# Side-chain requirements of a minibinder for shikimate kinase

The target is a bacterial shikimate kinase, with the sequence: MNIVLIGYRGTGKSVISRILADTLHCQRFSVDEEIVRQAGRSIPEIVEQEGWAGFRKIERELVKKVSAETGSSVIDCGGGVVLDELNVADLKRDGKIILLVSSLEKILERIHQDASRPPLTEGLSFEEEQRQILSERDPKYRAAADCIFDTTHLKPRQTAMKIIELCKKKGWV

The starting minibinder has the sequence: SLEARLRRVALFILHDGIIDEPDPPSAARVFDRKGARLERRHPEPRPIVADLRRKILPGEAAQ

The predicted pose of the binder on its target:
Amino acid sequence: MNIVLIGYRGTGKSVISRILADTLHCQRFSVDEEIVRQAGRSIPEIVEQEGWAGFRKIERELVKKVSAETGSSVIDCGGGVVLDELNVADLKRDGKIILLVSSLEKILERIHQDASRPPLTEGLSFEEEQRQILSERDPKYRAAADCIFDTTHLKPRQTAMKIIELCKKKGWV
Amino acid sequence: SLEARLRRVALFILHDGIIDEPDPPSAARVFDRKGARLERRHPEPRPIVADLRRKILPGEAAQ
């Protein structure tokens, strides 16, 4: 059974997925990293060469393949993966979807720490853009999720240990 | 070349975010907003942005 992580940027998804896979002694699989590896091209190159629709098709086929493979993995999904209901259905067939959430304030803090950006002029427009994007996506994320973890006040290791505890309690691992 | 470098930078900026949009109209709105913002600060990339739009989002009307 796979453990599938979804969530908006700044929730700790990538770091937490690595800790989960290490602790559970299983493979970590990143959808975006695997797209790049199999295509031999960067995501910007794929998008330029094959368009938005071409990227979605590549992503769709990869999710279908990964979901059909035997064994247990931790799957780190890009933000658009669960916006396609076919991907959600495939991921749930032999997996559980865990949504990571954080407060908007914490998300913005983590984004600024992770990337150099001019915060003053771009920050006000950027912050409002993030608020709008999050509010539009949150219902779809929550609808896809089998459970939800708030990372606002937790370090990545703390969140990972709580996820493992829940998964053992539910018999998912 | 300068044009090739400018195109690569523009592509990196403009592709970000649209791959997380659920449908072509939503992706087009994000692309056009980012494109307008890029062109306001740097007018040189306007032909590049137009060409990228045609390749990335074919058939989507300009907003």

Every structure and every effect on binding described here is predicted by computation rather than measured.

## The binder's helices and central loop

The starting sequence is the first template, the best design so far against which a new one is compared. Mutating it with A27I and I56V is strongly disfavored by the calculation. In the template, binder A27 rests against target W52, while binder I56 packs against target V47 and shares a backbone hydrogen bond with W52. The variant cannot be placed reliably on the target. Isoleucine may crowd the tryptophan, or valine may fall short of V47, but the two effects cannot be separated.

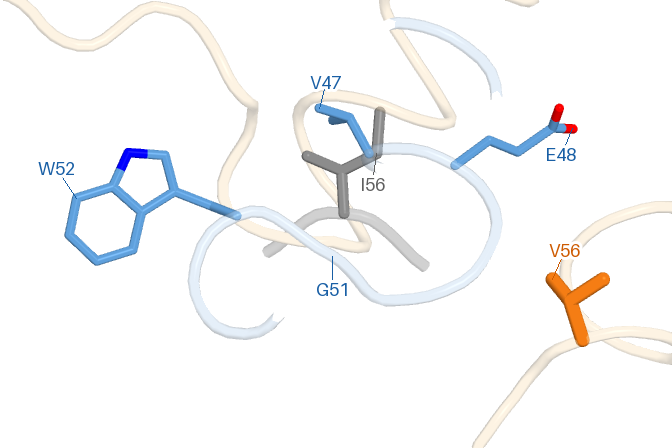
I56V, laid onto the template's pose, with the old side chain in gray, the new one in orange and target V47, E48, G51 and W52 in blue. These views use one predicted model apiece and draw its polar contacts as dashes; the discussion ignores those that don't recur across predictions.

The calculation strongly disfavors the pairing of D20P and R37H. Binder D20, in the central loop after helix 1, hydrogen-bonds to the backbone of target G80 and forms a salt bridge with target R137. Binder R37, in helix 2, pairs with target E129. No dependable pose emerges for this design, plausibly because the charge pairs are removed or because proline restricts the loop.

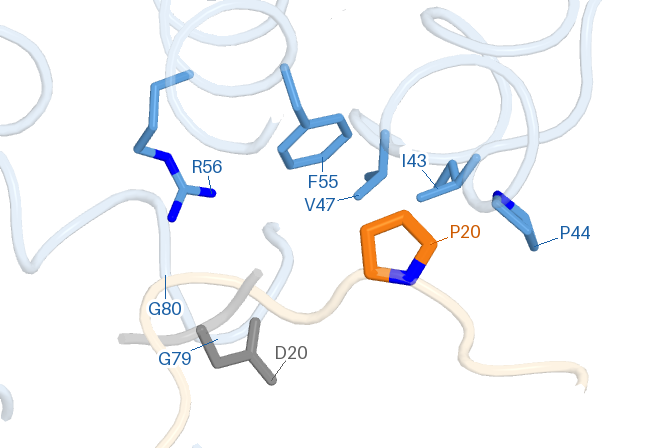
D20P, laid onto the template's pose, near target F55, R56, G79 and G80.

A design carrying L11S and E21G is also strongly disfavored. The mutations remove a helix 1 leucine that lies against target P44 and E48, and a loop glutamate that pairs with target R137. The binding mode becomes uncertain, and either loss could be responsible.

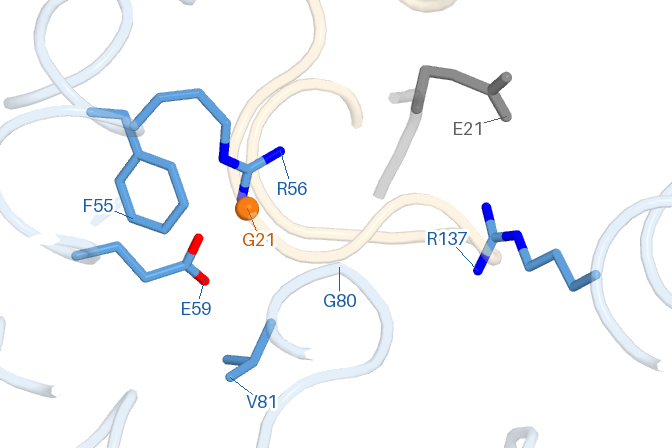
E21G, laid onto the template's pose, with target R56, E59, G80 and R137.

L11A alone is strongly disfavored by the calculation. Alanine suits a helix but lacks leucine's reach toward target P44 and E48, and again no reliable complex is obtained. This single mutation suggests that position 11 needs nonpolar bulk.

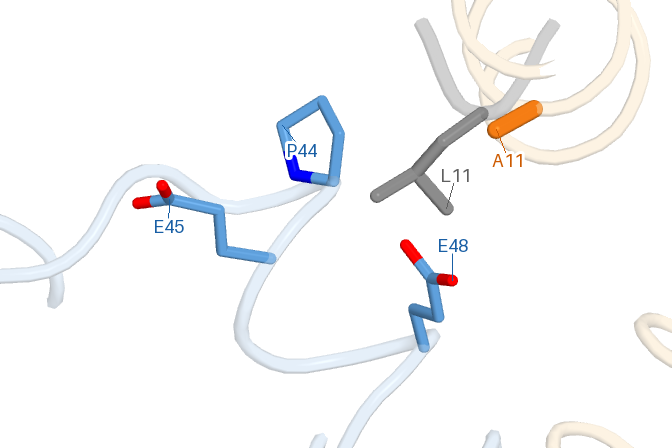
L11A beside target P44, E45 and E48.

## The surfaces around target P44 and P118

Together, V9E and H15V in helix 1 are strongly favored by the calculation. Binder H15 lies against target I43 and P44, whereas V15 meets P44 and V47, a nonpolar patch that may suit a compact aliphatic group better than a polar ring. Neither residue at binder position 9 holds a steady contact here, and a salt bridge appears between binder K34 and target E129. Neither mutation can be credited alone, and both pass into the new template.

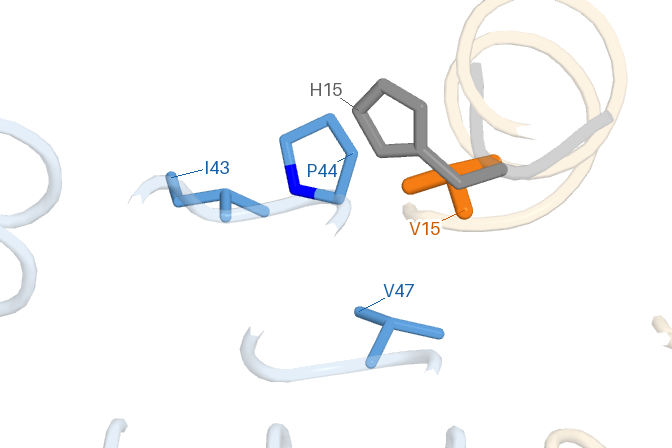
H15V with target I43, P44 and V47.

The next design adds G17A and K34V, and the calculation favors it. Binder position 17 has no stable target contact before or after, though alanine may steady helix 1 better than glycine. In helix 2, V34 trades the salt bridge with target E129 for a light touch on target F126. Elsewhere, binder E9 settles against target P118 and P119, and binder I13 against P118. Better seating of helix 1 may therefore contribute, and this design becomes the template.

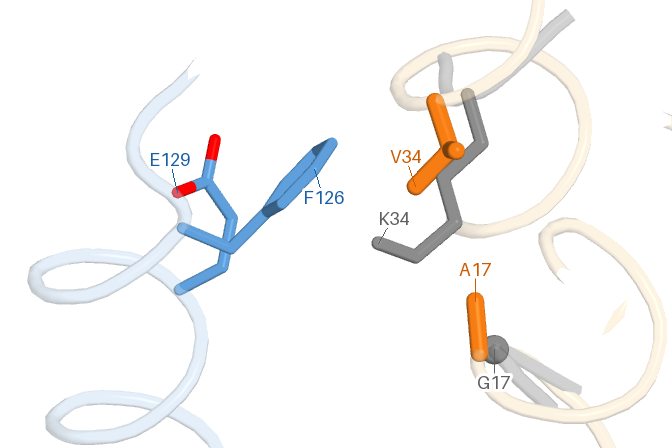
K34V and G17A, shown with target F126 and E129.

F12D is neither favored nor disfavored, so the template stands. The helix 1 phenylalanine rests on target P118, while aspartate only grazes target P44. Binder E9 loses its contact with target P118 and binder I13 with target T121, as binder R33 gains a salt bridge to target E129. Either these changes offset one another or the ring contributes little.

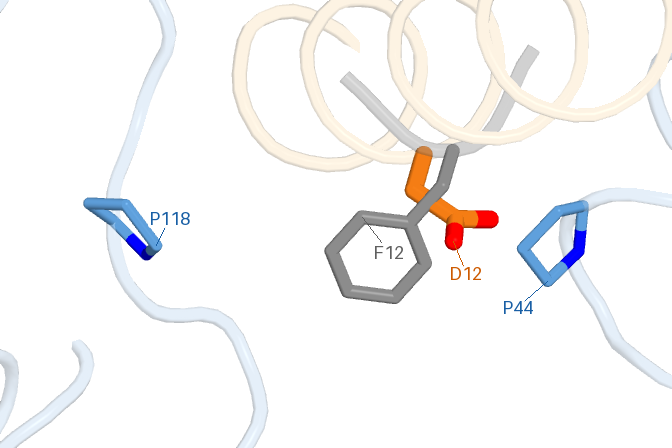
F12D with target P44 and P118.

## The region of target V47, F55 and G80

In helix 3, I56W is strongly disfavored by the calculation. Tryptophan still contacts target V47 and extends to E48, but the backbone hydrogen bond to target W52 disappears. Binder L52 and L57 also lose their packing on target E48 and W52, respectively. The large ring probably displaces this end of the binder, and new salt bridges elsewhere do not compensate.

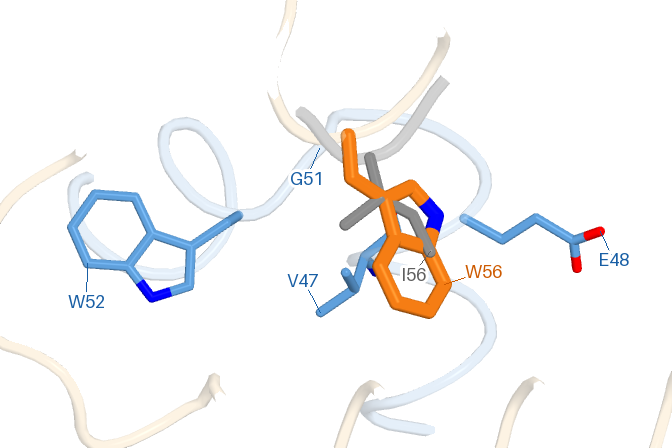
I56W among target V47, E48, G51 and W52.

Combining E9I with I19S gives a strongly disfavored design. In the template, binder E9 lies along target P118, P119 and L120 and hydrogen-bonds to the L120 backbone, whereas isoleucine makes no lasting contact. At the end of helix 1, serine keeps the backbone hydrogen bond to target R56 but loses I19's packing against target I43 and F55. Binder I13 and L38 also leave target L120. Both mutations remove interactions, so their shares of the penalty are unresolved.

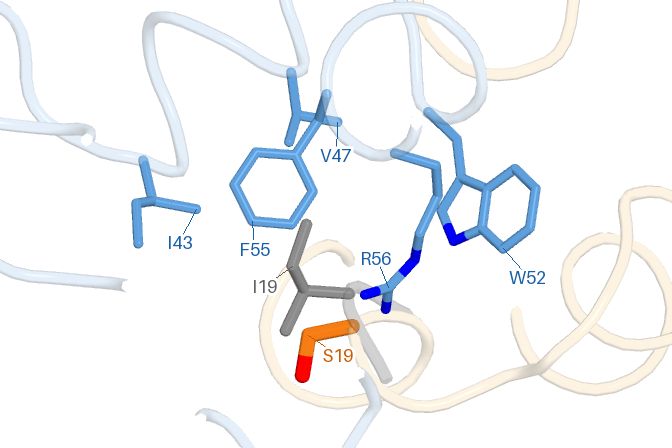
I19S with target I43, V47, W52, F55 and R56.

The calculation disfavors L52H. This helix 3 leucine packs against target E48, which histidine scarcely reaches. The salt bridge from binder R7 to E48 is lost as one from binder K55 forms. Leucine may be better suited to covering the glutamate's aliphatic stem while leaving its charged tip available to R7.

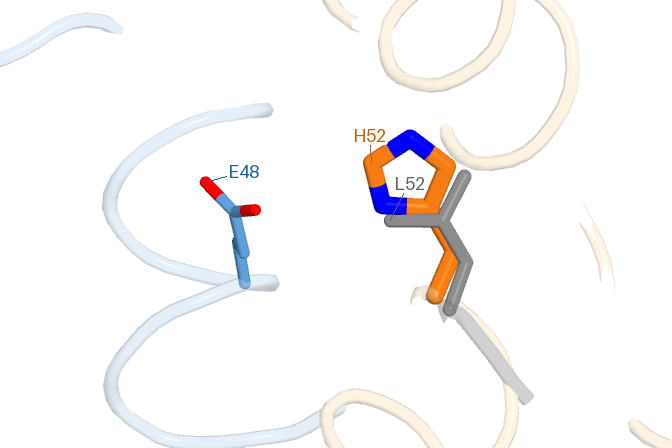
L52H beside target E48.

D20H, in the central loop, is disfavored. Histidine lies against target G78, G79 and G80, but the hydrogen bonds to the G80 backbone and to target R137 are gone. A small carboxylate probably fits better here, since it can accept hydrogen bonds from a glycine-rich backbone and complement the nearby arginine.

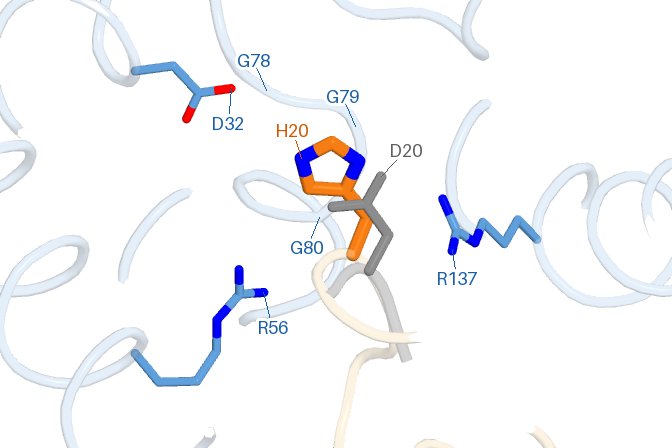
D20H near target G78, G79, G80 and R137.

## The flank at target L120 and the nonpolar core

L6N with K55R leaves the calculated outcome about the same, and neither is kept. In helix 1, asparagine gives up leucine's contact with target L120. In helix 3, arginine packs against target E48, which lysine only brushes. Binder R8 and R40 gain salt bridges to target E45 and E122, respectively, while binder E9 and F12 lose packing around target P118. The gains and losses may cancel.

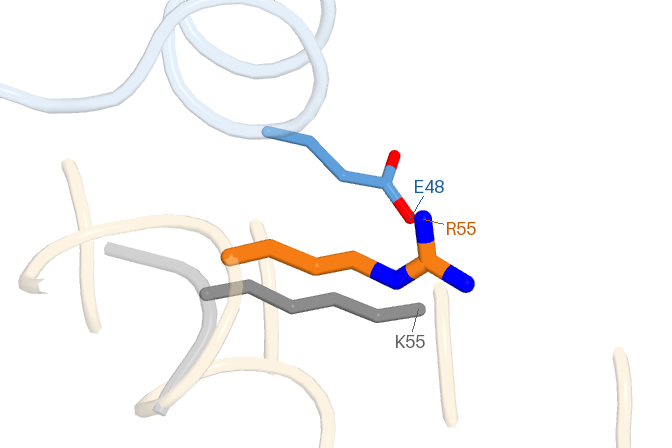
K55R next to target E48.

Two helix 2 mutations, L38G and R41K, are together disfavored by the calculation. Glycine removes the side chain that meets target L120, and lysine exchanges arginine's packing on target L124 for a marginal contact with target E122. Binder E9 and I13 also lose contacts along this stretch. Reduced packing is a plausible cause, as is a helix loosened by glycine, but neither mutation is tested alone.

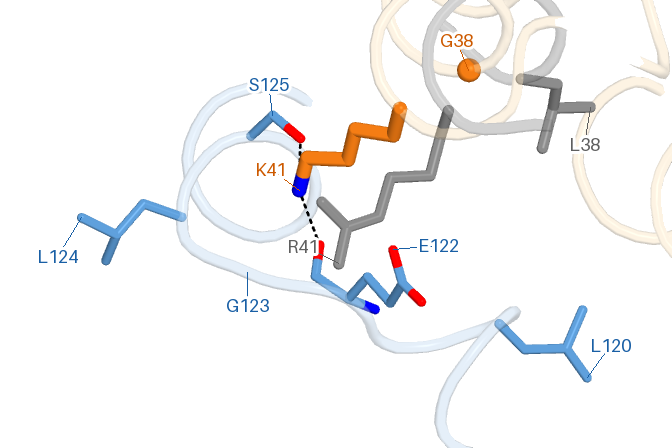
R41K and L38G with target L120, E122, G123, L124 and S125.

The calculation strongly disfavors I19D. Aspartate retains the backbone hydrogen bond to target R56 and adds a salt bridge to it, yet abandons target I43 and F55. Binder P22 also loses contact with target L83. As with the serine-containing design, the backbone bond survives while the packing does not, suggesting that a polar group cannot replace hydrophobic contact here, even with a charged partner.

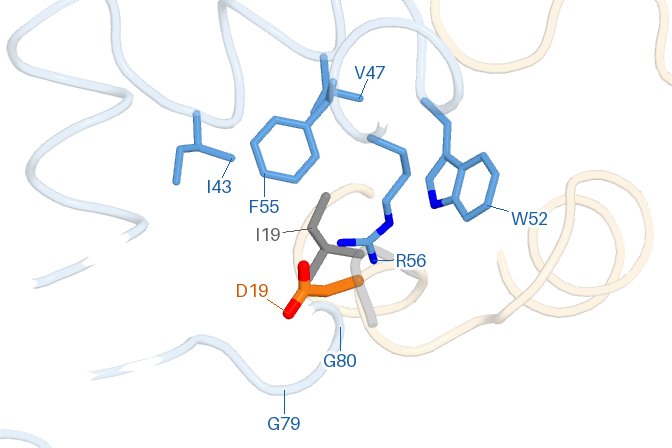
I19D among target I43, V47, W52, F55 and R56.

I56F is disfavored, though less severely than I56W. Phenylalanine contacts target V47 and E48 and preserves the backbone hydrogen bond with target W52, which may account for the milder penalty. Apart from binder E9 leaving target P119, the contacts offer little explanation of why it trails isoleucine.

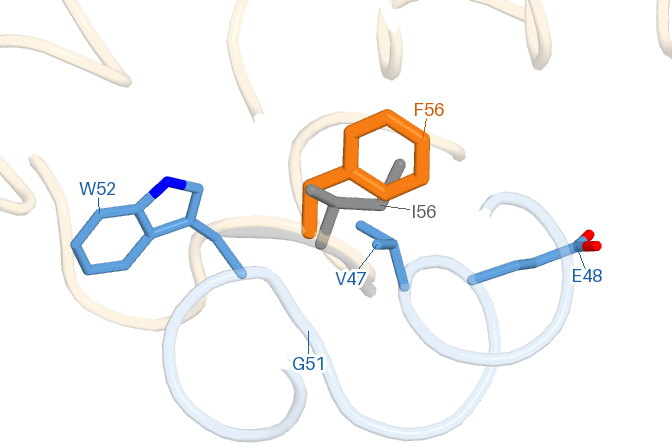
I56F with target V47, E48, G51 and W52.

## The target segment from S116 to L120

The calculation is essentially indifferent to F12R, which is not retained. Arginine replaces the ring's packing on target P118 with glancing contacts to target P44, S116 and P118. Since both a negative and a positive side chain are tolerated, binder position 12 probably lies at an exposed edge of the interface.

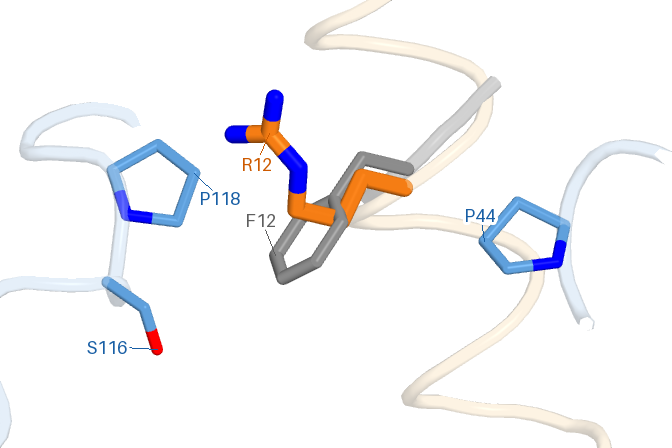
F12R near target P44, S116 and P118.

P45T, at the start of helix 3, is favored by the calculation. Proline has no persistent target contact, whereas threonine packs against target L120, with no contacts gained or lost elsewhere. The added packing is the simplest explanation, although releasing proline's backbone constraint may also help. This design becomes the template.

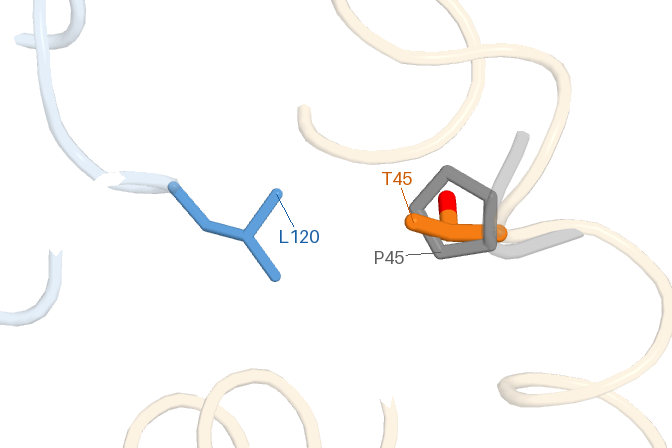
P45T beside target L120.

On that template, F12Y is neither favored nor disfavored and is not carried forward. Tyrosine rests on target P118 just as phenylalanine does, and its hydroxyl finds no steady partner on the target. The result agrees with the tolerance of aspartate and arginine at this position.

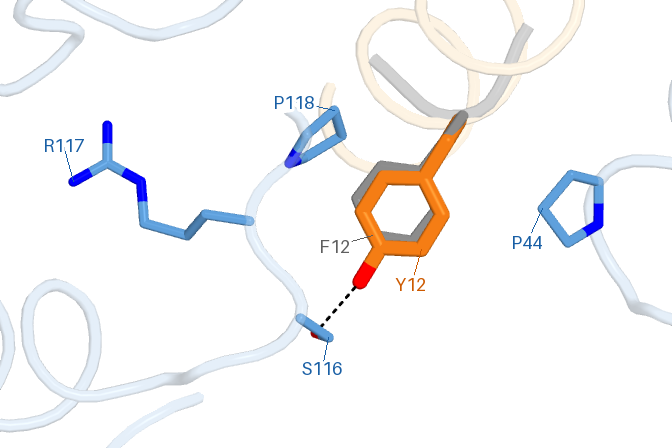
F12Y with target P44, S116, R117 and P118.

## The interface as a whole

The best design carries V9E, H15V, G17A, K34V and P45T. It is strongly favored over the starting sequence, and its interface is predicted with confidence.

Its sequence is: SLEARLRREALFILVDAIIDEPDPPSAARVFDRVGARLERRHPETRPIVADLRRKILPGEAAQ

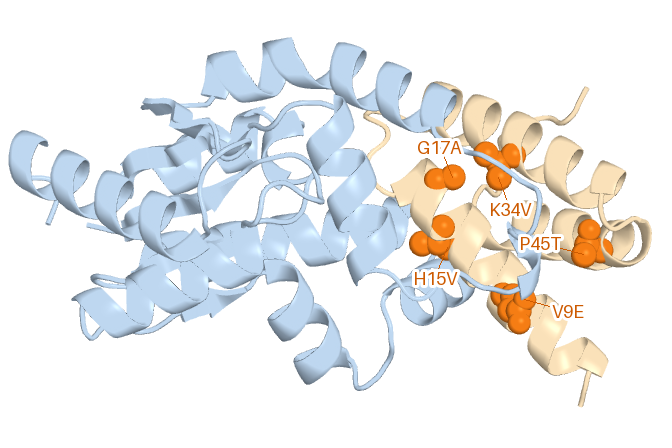
The final complex, with the target in pale blue, the binder in pale orange and the side chains that differ from the start as orange spheres.

The predictions favor a binder that covers the target surface from I43 to F55 with closely fitting aliphatic side chains. Single mutations support leucine at binder positions 11 and 52 and isoleucine at 19 and 56. Binder V15 joins this patch, although its evidence comes from a paired change. Target W52 is surrounded by binder I18, P24, A27 and L57, while binder R7 pairs with target E48. In the central loop, the preferred residue at position 20 is aspartate, which engages target G80 and R137.

On the flank, the favored design gathers binder L6, E9, I13, H42 and T45 around target L120, with E9 and H42 hydrogen-bonding to its backbone. Only threonine at 45 has its benefit isolated. Nearby, binder V34 and R37 meet target F126, and binder R41 meets target L124. Binder position 12 accepts aromatic or charged residues with little predicted effect.

The calculations argue against shortening binder L11, placing polar groups at 19 or 52, putting aromatic rings at 56, replacing D20 with histidine, or trimming L38 and R41 together. Extra salt bridges appear in several disfavored designs, so the predictions favor preserving nonpolar fit and backbone hydrogen bonds over adding charge pairs.